The target is an archaeal PD-(D/E)XK endonuclease-like domain-containing protein.

Target sequence: MLNPTFANATKLIGMRGDGDLVIDDVLIDIKTVKKIQNLRDYYNQLVGYYTLYKIGGITNMPPSNKIKRLGIYFSRYAYLRIYDVENFDNEENDFAGFIEWFKERALQEI

Starting minibinder sequence: MSDEEVVKKIAKSFVEWLKEKLPGKSKEQVEEMIWILLSALLALLRSASPSSSAASRFYSEFRSGGAESVEEFFRAVEELVR

This is the structural model for those sequences.
């Protein structure tokens, strides 16, 4: 899937945003930067895209196909960095509790 | 209600919710949790109001208060949501 759209999140909270592509269970963002740096910032951006996916899904993605991994593809270096979502979508971070808090509390303010 | 007032209400609610989750966690666990959940929240707010300064301002205030320590982070957030 090229240029996945978070349309259901947009409908729920007026959000806009696209990832670059989905292959299997991997949501991938492509970086055309000259230097491989700011890995934490790019990782945090992927956490954001995953959050949009958890709120409203991805347009045209079959319901049975779930995102389980995130990728940063540095195209100038042909280098793909992969992360398991369980590294942050877990009990220690209470990510599920954050999603429920947002739906119950923050969404009402928007 | 203005976008600024909405963002401040959300920020206050987030901090109150987050503080209830911290007992029993190590400093490293708390710092990682803050980075992850703040990143998730900022993505939601930026997407919800891309043409508004409110989401950008919320992001800027949290980032400018982005101290290296947990205490500095909560001090900055408390000033923001007063």
């Amino acid at each position: 899937m090229l240029n996945p759209t978070f349309a259901n999140a947009t409908k729920l909270i007026g959000m806009r945003g696209d990832g670059d592509l989905v292959i299997d269970d991997v949501l991938i963002d492509i970086k055309t930067v000259k230097k491989i740096q700011n890995l934490r910032d790019y990782y945090n951006q992927l956490v954001g895209y995953y959050t949009l996916y958890k709120i409203g899904g991805i347009t045209n993605m079959p319901p049975s196909n779930k995102i389980k991994r995130l990728g940063i593809y540095f195209s100038r270096y042909a280098y793909l960095r992969i992360y398991d979502v369980e590294n942050f979508d877990n009990e220690e971070n209470d990510f599920a509790g954050f999603i429920e808090w947002f739906k119950e509390r923050a969404l009402q303010e928007i | 209600m203005s976008d600024e007032e909405v963002v401040k209400k959300i920020a206050k609610s987030f901090v109150e919710w987050l503080k209830e989750k911290l007992p029993g966690k190590s400093k490293e666990q708390v710092e990682e949790m803050i980075w992850i959940l703040l990143s998730a929240l900022l993505a939601l707010l930026r997407s919800a109001s891309p043409s508004s300064s409110a989401a950008s301002r919320f992001y800027s205030e949290f980032r400018s208060g982005g101290a290296e320590s947990v205490e500095e982070f909560f001090r900055a957030v408390e000033e923001l949501v007063r």

Every structure and outcome here is a computer's prediction, and none is a laboratory measurement.

## Tyrosine on helix 2

What does S13A/L44Y do, given that binder S13 hydrogen-bonds to target W101 and binder L44 nestles among target M15, T51, F98 and F102? Predicted affinity decreases sharply. A13 rests against target R105 without the hydrogen bond, and Y44 reaches target L107 and I110 instead. Tyrosine may be too large for leucine's space, though either swap could be responsible. The starting design stays.

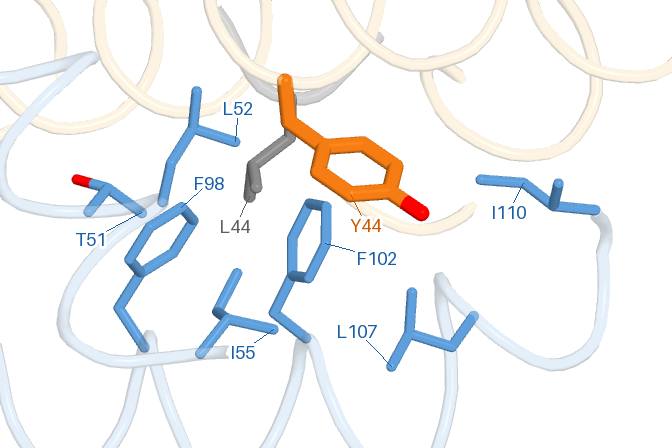
L44Y near target T51, F98, F102, L107 and I110, with the old side chain gray, the new one orange and target residues blue. Dashes in these pictures mark polar contacts in a single prediction; the text counts only contacts that most of the models share.

## Two rings on helix 1

Binder F14 and W17 both lie against target F98 and W101, and W17 also covers target G97. How does F14L/W17H fare? There is a large decrease in predicted affinity, and the mutant cannot be placed reliably on the target. Smaller side chains probably leave this aromatic patch poorly covered.

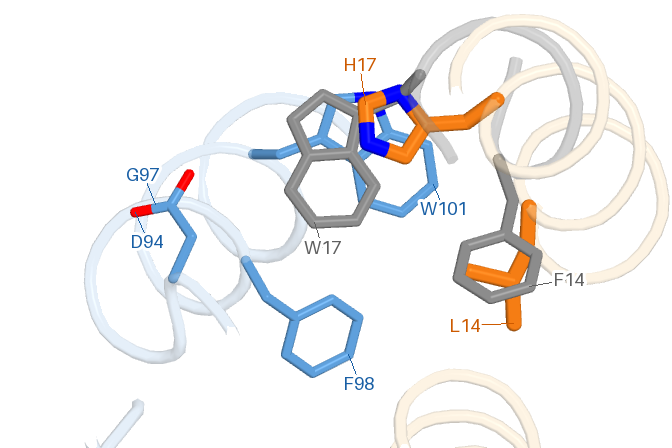
F14L/W17H beside target G97, F98 and W101.

## A pair of lysines

What happens with V6K/E32K, where binder V6 touches target E109 and binder E32 forms a salt bridge with target R40? Predicted affinity decreases. K6 hydrogen-bonds to the backbone of target I13 and meets target M15 and I110, but K32 has no stable partner. Reversing the charge opposite an arginine plausibly costs more than the new contacts return.

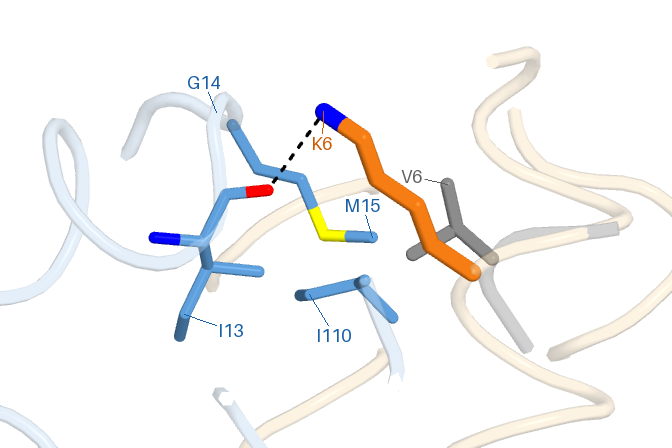
V6K near target I13, M15 and I110, with the old binder overlaid on the new pose.

## Replacing tryptophans

Binder W17 covers target G97, F98 and W101, while binder W35 leans on target R40. What comes of W17V/W35L? Predicted affinity decreases steeply, and no dependable pose emerges. Both swaps remove a broad, flat surface that suits aromatic rings and arginine, which is the likely problem.

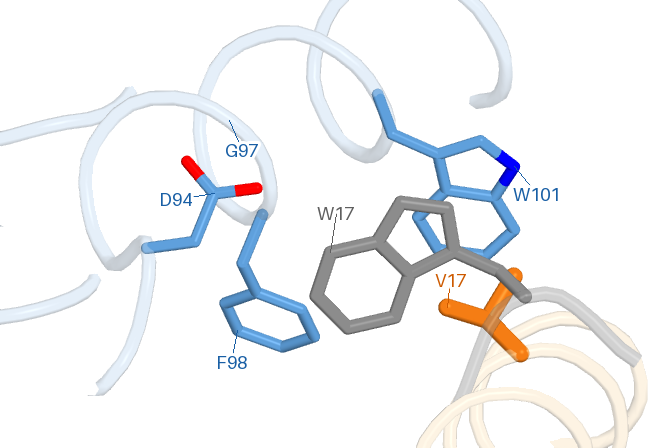
W17V beside target G97, F98 and W101.

## Asparagine at 37

How about L37N/F58L? Binder L37 sits against target F95 and F98, and binder F58, on helix 3, has no lasting target contact. The result is a decrease in predicted affinity. N37 keeps target F98 and hydrogen-bonds to the backbone of target N93, but leaves F95, while L58 stays off the interface. The short amide may fit imperfectly, or losing F58 may disturb the binder's fold.

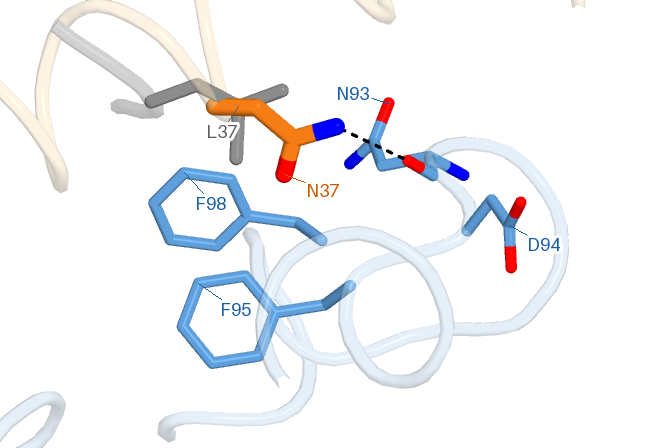
L37N among target N93, F95 and F98.

## Charges at 14 and 25

Binder F14 meets target F98 and W101, and binder K25 hydrogen-bonds from a loop to the backbone of target E92. What does F14D/K25R bring? Predicted affinity decreases greatly, leaving the pose uncertain. Lysine to arginine is conservative, so suspicion falls on aspartate, whose charge would be costly to bury against aromatic rings.

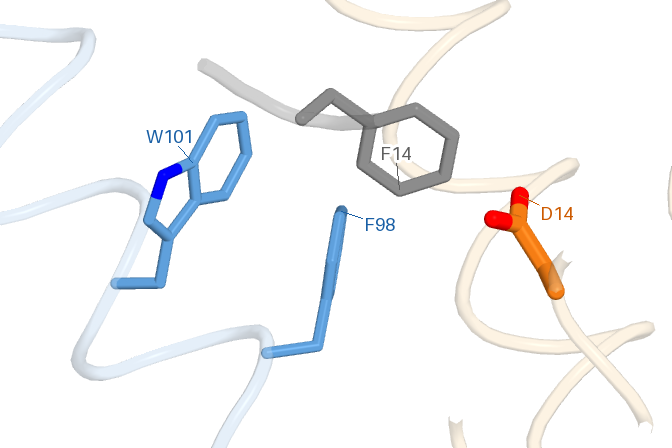
F14D near target F98 and W101, with the mutant overlaid on the earlier design's pose.

## Replacing isoleucines

What follows from I10Y/I36Q, when binder I10 contacts target W101, A106 and E109, and binder I36 fits among target V47, F88 and F95? A large decrease in predicted affinity follows, with no trustworthy placement. Tyrosine could crowd its site, and glutamine brings a polar group to a greasy one.

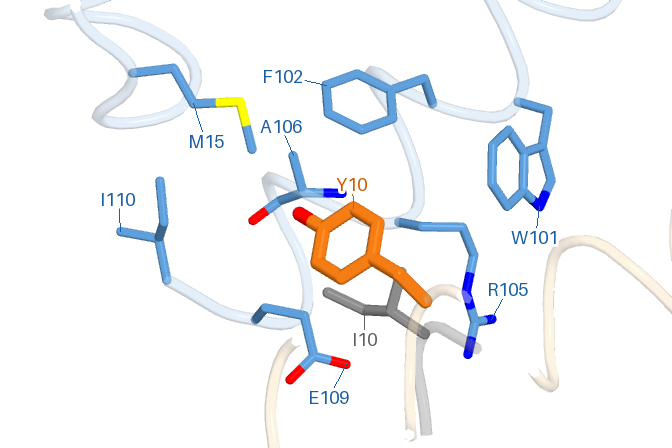
I10Y near target W101, A106 and E109.

## Two swaps along helix 2

Binder E32 pairs with target R40, and binder L37 touches target F95 and F98. How does E32V/L37N compare? Predicted affinity decreases sharply. The binder shifts, V32 only grazes target N93, and N37 again contacts target F98 and the N93 backbone. The outcome is poorer than with L37N/F58L, which suggests that the salt bridge matters.

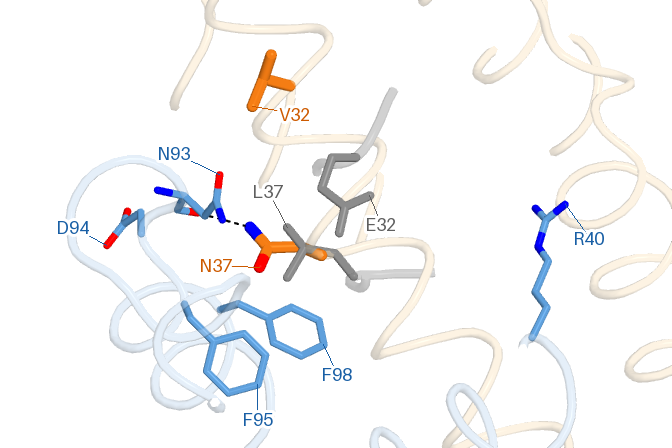
E32V/L37N near target R40, N93, F95 and F98.

## The start of helix 2

What about Q29A/M33H, given that binder Q29 hydrogen-bonds to target E92 and binder M33 rests on target N93? Predicted affinity shows a large decrease. H33 adds a hydrogen bond to target N93, but A29 loses touch with the target, and binder I36 leaves target F95. The rigid histidine may displace the neighboring packing, though the swaps cannot be separated.

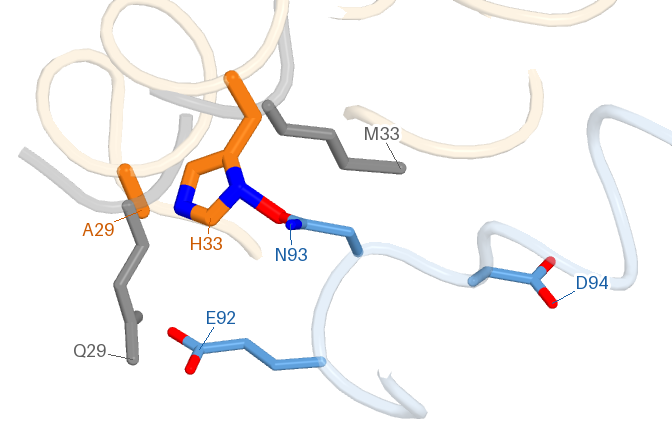
Q29A/M33H beside target E92 and N93.

## Replacing serines

Binder S13 hydrogen-bonds to target W101, and binder S39 to target N44. What is the effect of S13E/S39Y? Predicted affinity decreases. Y39 still touches target N44, but both hydrogen bonds are gone and E13 lands close to target E109. Repulsion between the glutamates probably adds to the loss.

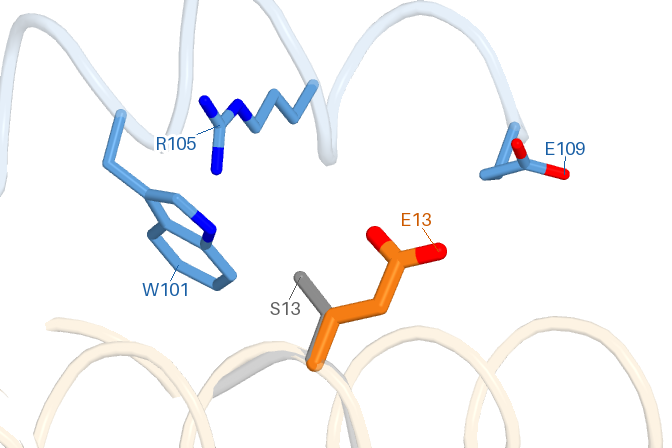
S13E near target W101, R105 and E109.

## One smaller, one larger

How does W17G/I36Y do? Binder W17 spans target G97, F98 and W101, and binder I36 nestles against target V47, F88 and F95. The decrease in predicted affinity is large, and the complex has no convincing arrangement. Glycine removes the aromatic cover and tends to weaken helices, while tyrosine may overfill the other site.

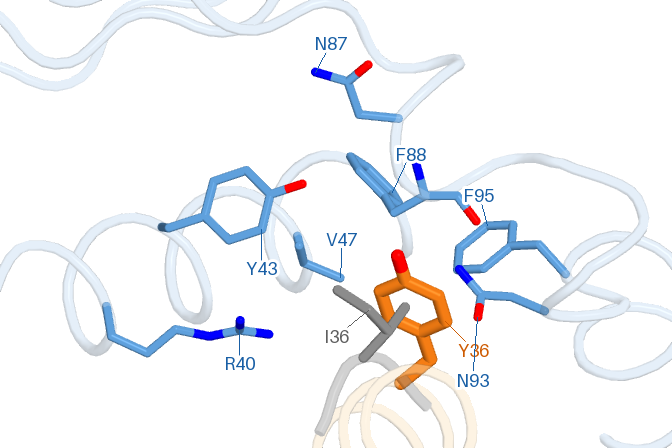
I36Y near target V47, F88 and F95, with the mutant overlaid on the earlier design's pose.

## A pair of tyrosines

Binder F14 lies against target F98 and W101, while binder S47 touches target M15 and hydrogen-bonds to the backbone of target R16. What does F14Y/S47Y change? Predicted affinity decreases steeply. Y14 keeps its aromatic partners, whereas Y47 contacts target R16 and L52 without the hydrogen bonds. Bulk at 47 or a buried hydroxyl at 14 could explain the drop.

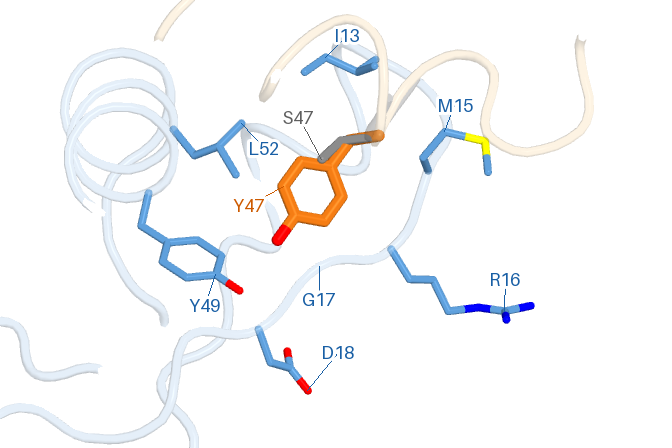
S47Y near target M15, R16 and L52.

## Longer side chains at 3 and 48

What does D3E/A48L do to the starting design? Binder D3 has no regular partner, and binder A48 only brushes target I13, G14, M15 and I110. Predicted affinity increases, making this mutant the best design so far, and both swaps carry forward. L48 reaches target F102, L107 and I110, while E3 stays off the interface. Leucine probably fills hydrophobic space that alanine left empty, although it is not tested alone.

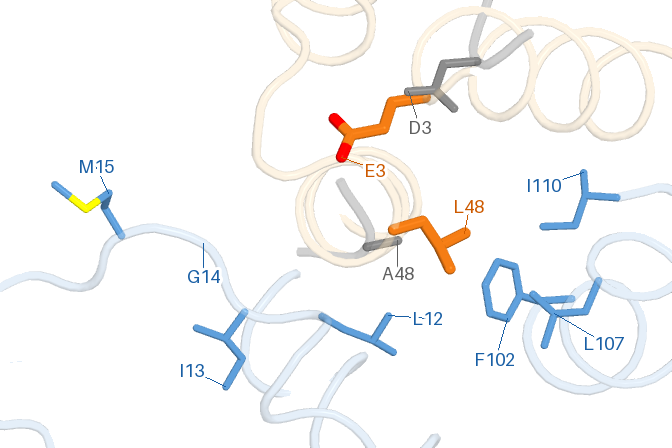
D3E/A48L, with target M15, F102, L107 and I110 shown.

## More bulk mid-helix

In the best design so far, binder L41 contacts target F98 and W101, and binder A43 faces target G48 and L52. How does L41F/A43I fare? Predicted affinity decreases greatly. F41 keeps the same partners, but I43 loses target L52. A target glycine lets helices approach closely, so a branched side chain opposite it may wedge them apart.

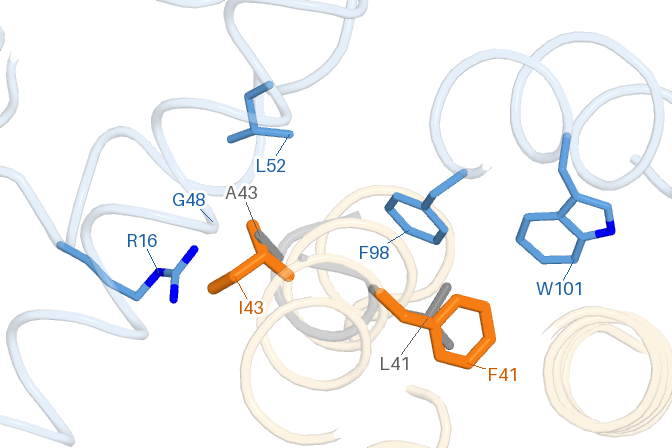
L41F/A43I near target G48, L52, F98 and W101.

## Branched side chains

What happens with V6I/L44V, now that binder V6 touches target I110 and binder L44 meets target T51, F98 and F102? Predicted affinity undergoes a large decrease. I6 keeps its partner, while V44 trades target F98 for L52 and I55, and binder I36 loses target V47 and F95. The shorter valine may make helix 2 sit differently.

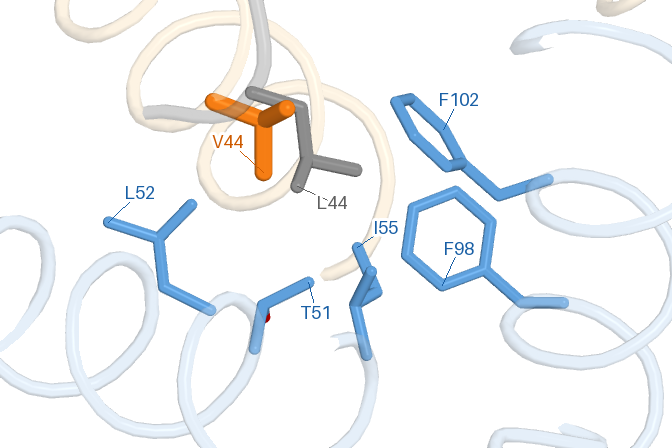
L44V among target T51, L52, I55, F98 and F102.

## A pair of threonines

Binder I10 now touches target A106 and I110, and binder I36 still meets target V47, F88 and F95. Where does I10T/I36T lead? Predicted affinity decreases sharply. T10 moves to target W101, and T36 retains only target F88. Threonine branches like isoleucine but is smaller and more polar, so it likely underfills these sites.

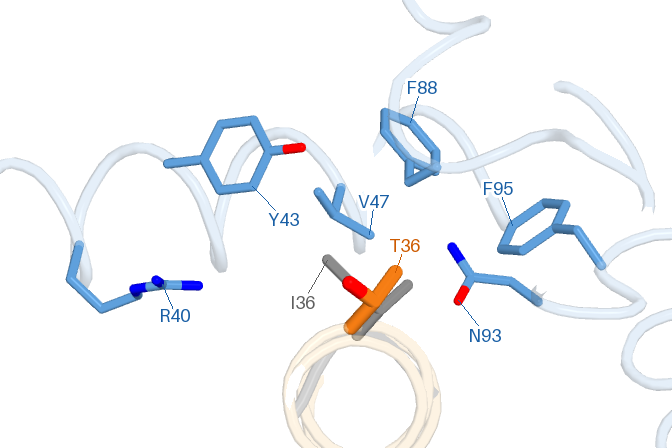
I36T near target V47, F88 and F95.

## Polar contacts on helix 2

What does Q29K/S47A do, given that binder Q29 hydrogen-bonds to target E92 and binder S47 now bonds to the backbone of target L12 and I13? Predicted affinity is essentially unchanged, and neither swap is kept. K29 still touches target E92, and A47 just skims target L52. The lost hydrogen bonds seem dispensable here, unless the swaps offset each other.

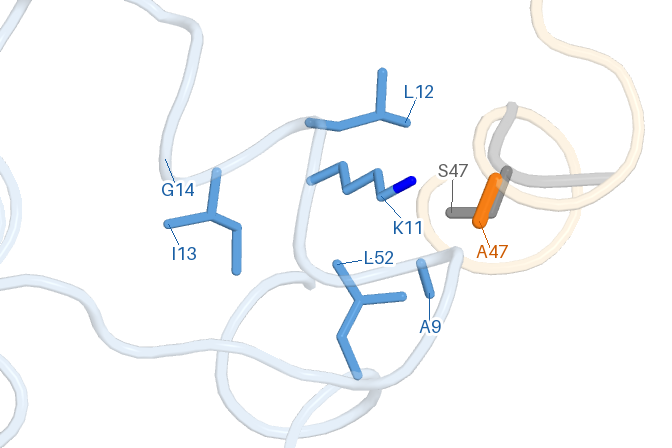
S47A near target L12, I13 and L52.

## Glutamine at 37

Binder E4 makes no consistent target contact, and binder L37 rests against target F95 and F98. How does E4D/L37Q turn out? Predicted affinity increases, so both swaps join the best design so far. D4 stays off the interface, while Q37 touches target F98 and hydrogen-bonds to the backbone of target N93. Elsewhere, binder W35 meets target R40, binder L41 regains target F102, and binder Y59 hydrogen-bonds to target D41.

Asparagine had the same partners at 37, so that hydrogen bond alone cannot explain the gain. Glutamine's extra reach and greater comfort in a helix may help, but the accompanying swaps also differ.

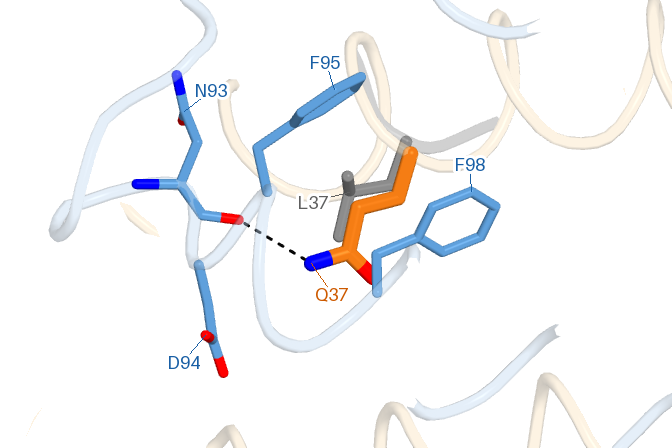
L37Q among target N93, F95 and F98.

## Trimming 35 and 39

What does W35M/S39A do, with binder W35 against target R40 and binder S39 against target N44 and V47? Predicted affinity decreases, and both swaps are discarded. A39 keeps its neighbors, but M35 only grazes target R40 and N44, and binder Y59 loses its bond to target D41. Methionine is probably a poor substitute for a flat ring beside arginine.

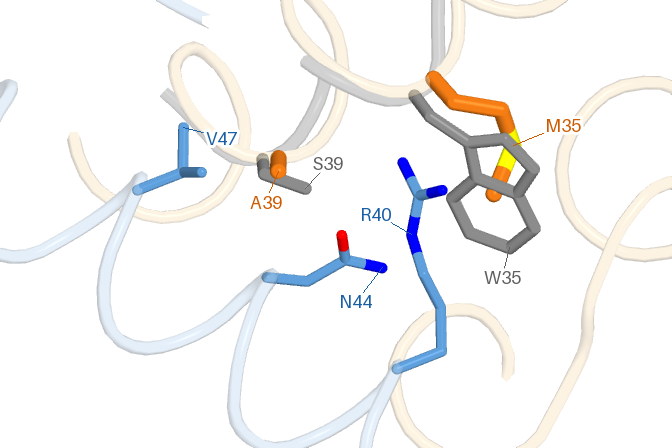
W35M/S39A near target R40, N44 and V47.

## What this target wants

The best design overall carries D3E/E4D/L37Q/A48L. Its predicted affinity is higher than the starting design's, and its interface is modelled with confidence.

Final sequence: MSEDEVVKKIAKSFVEWLKEKLPGKSKEQVEEMIWIQLSALLALLRSLSPSSSAASRFYSEFRSGGAESVEEFFRAVEELVR

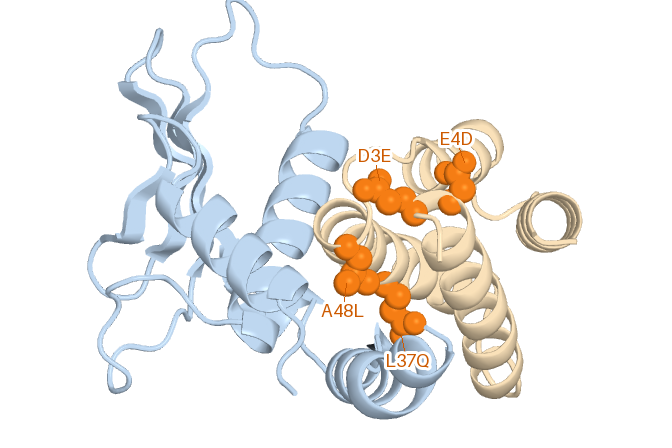
The final complex, with the target pale blue, the binder pale orange and the side chains changed from the start as orange spheres.

Because the swaps come in pairs, each position's preference is an inference. The predictions favor a well-fitted hydrophobic center, with binder F14 and W17 against target F98 and W101, binder I36 among target V47, F88 and F95, and binder L41 and L44 against target F98 and F102. They also favor isoleucine at binder position 10, leucine at 48 reaching target F102, and a small alanine at 43 opposite target G48.

Around that center, they favor binder E32 and W35 beside target R40, binder S13 bonded to target W101, and binder Q37 reaching the backbone of target N93. Binder positions 29 and 47 appear to tolerate lysine and alanine, at least together.

The changes to avoid, by these predictions, are shrinking the binder's interface aromatics, putting polar residues at 14 or 36, giving up the negative charge at 32, adding one at 13, and crowding 43, 44 or 47 with bulkier side chains.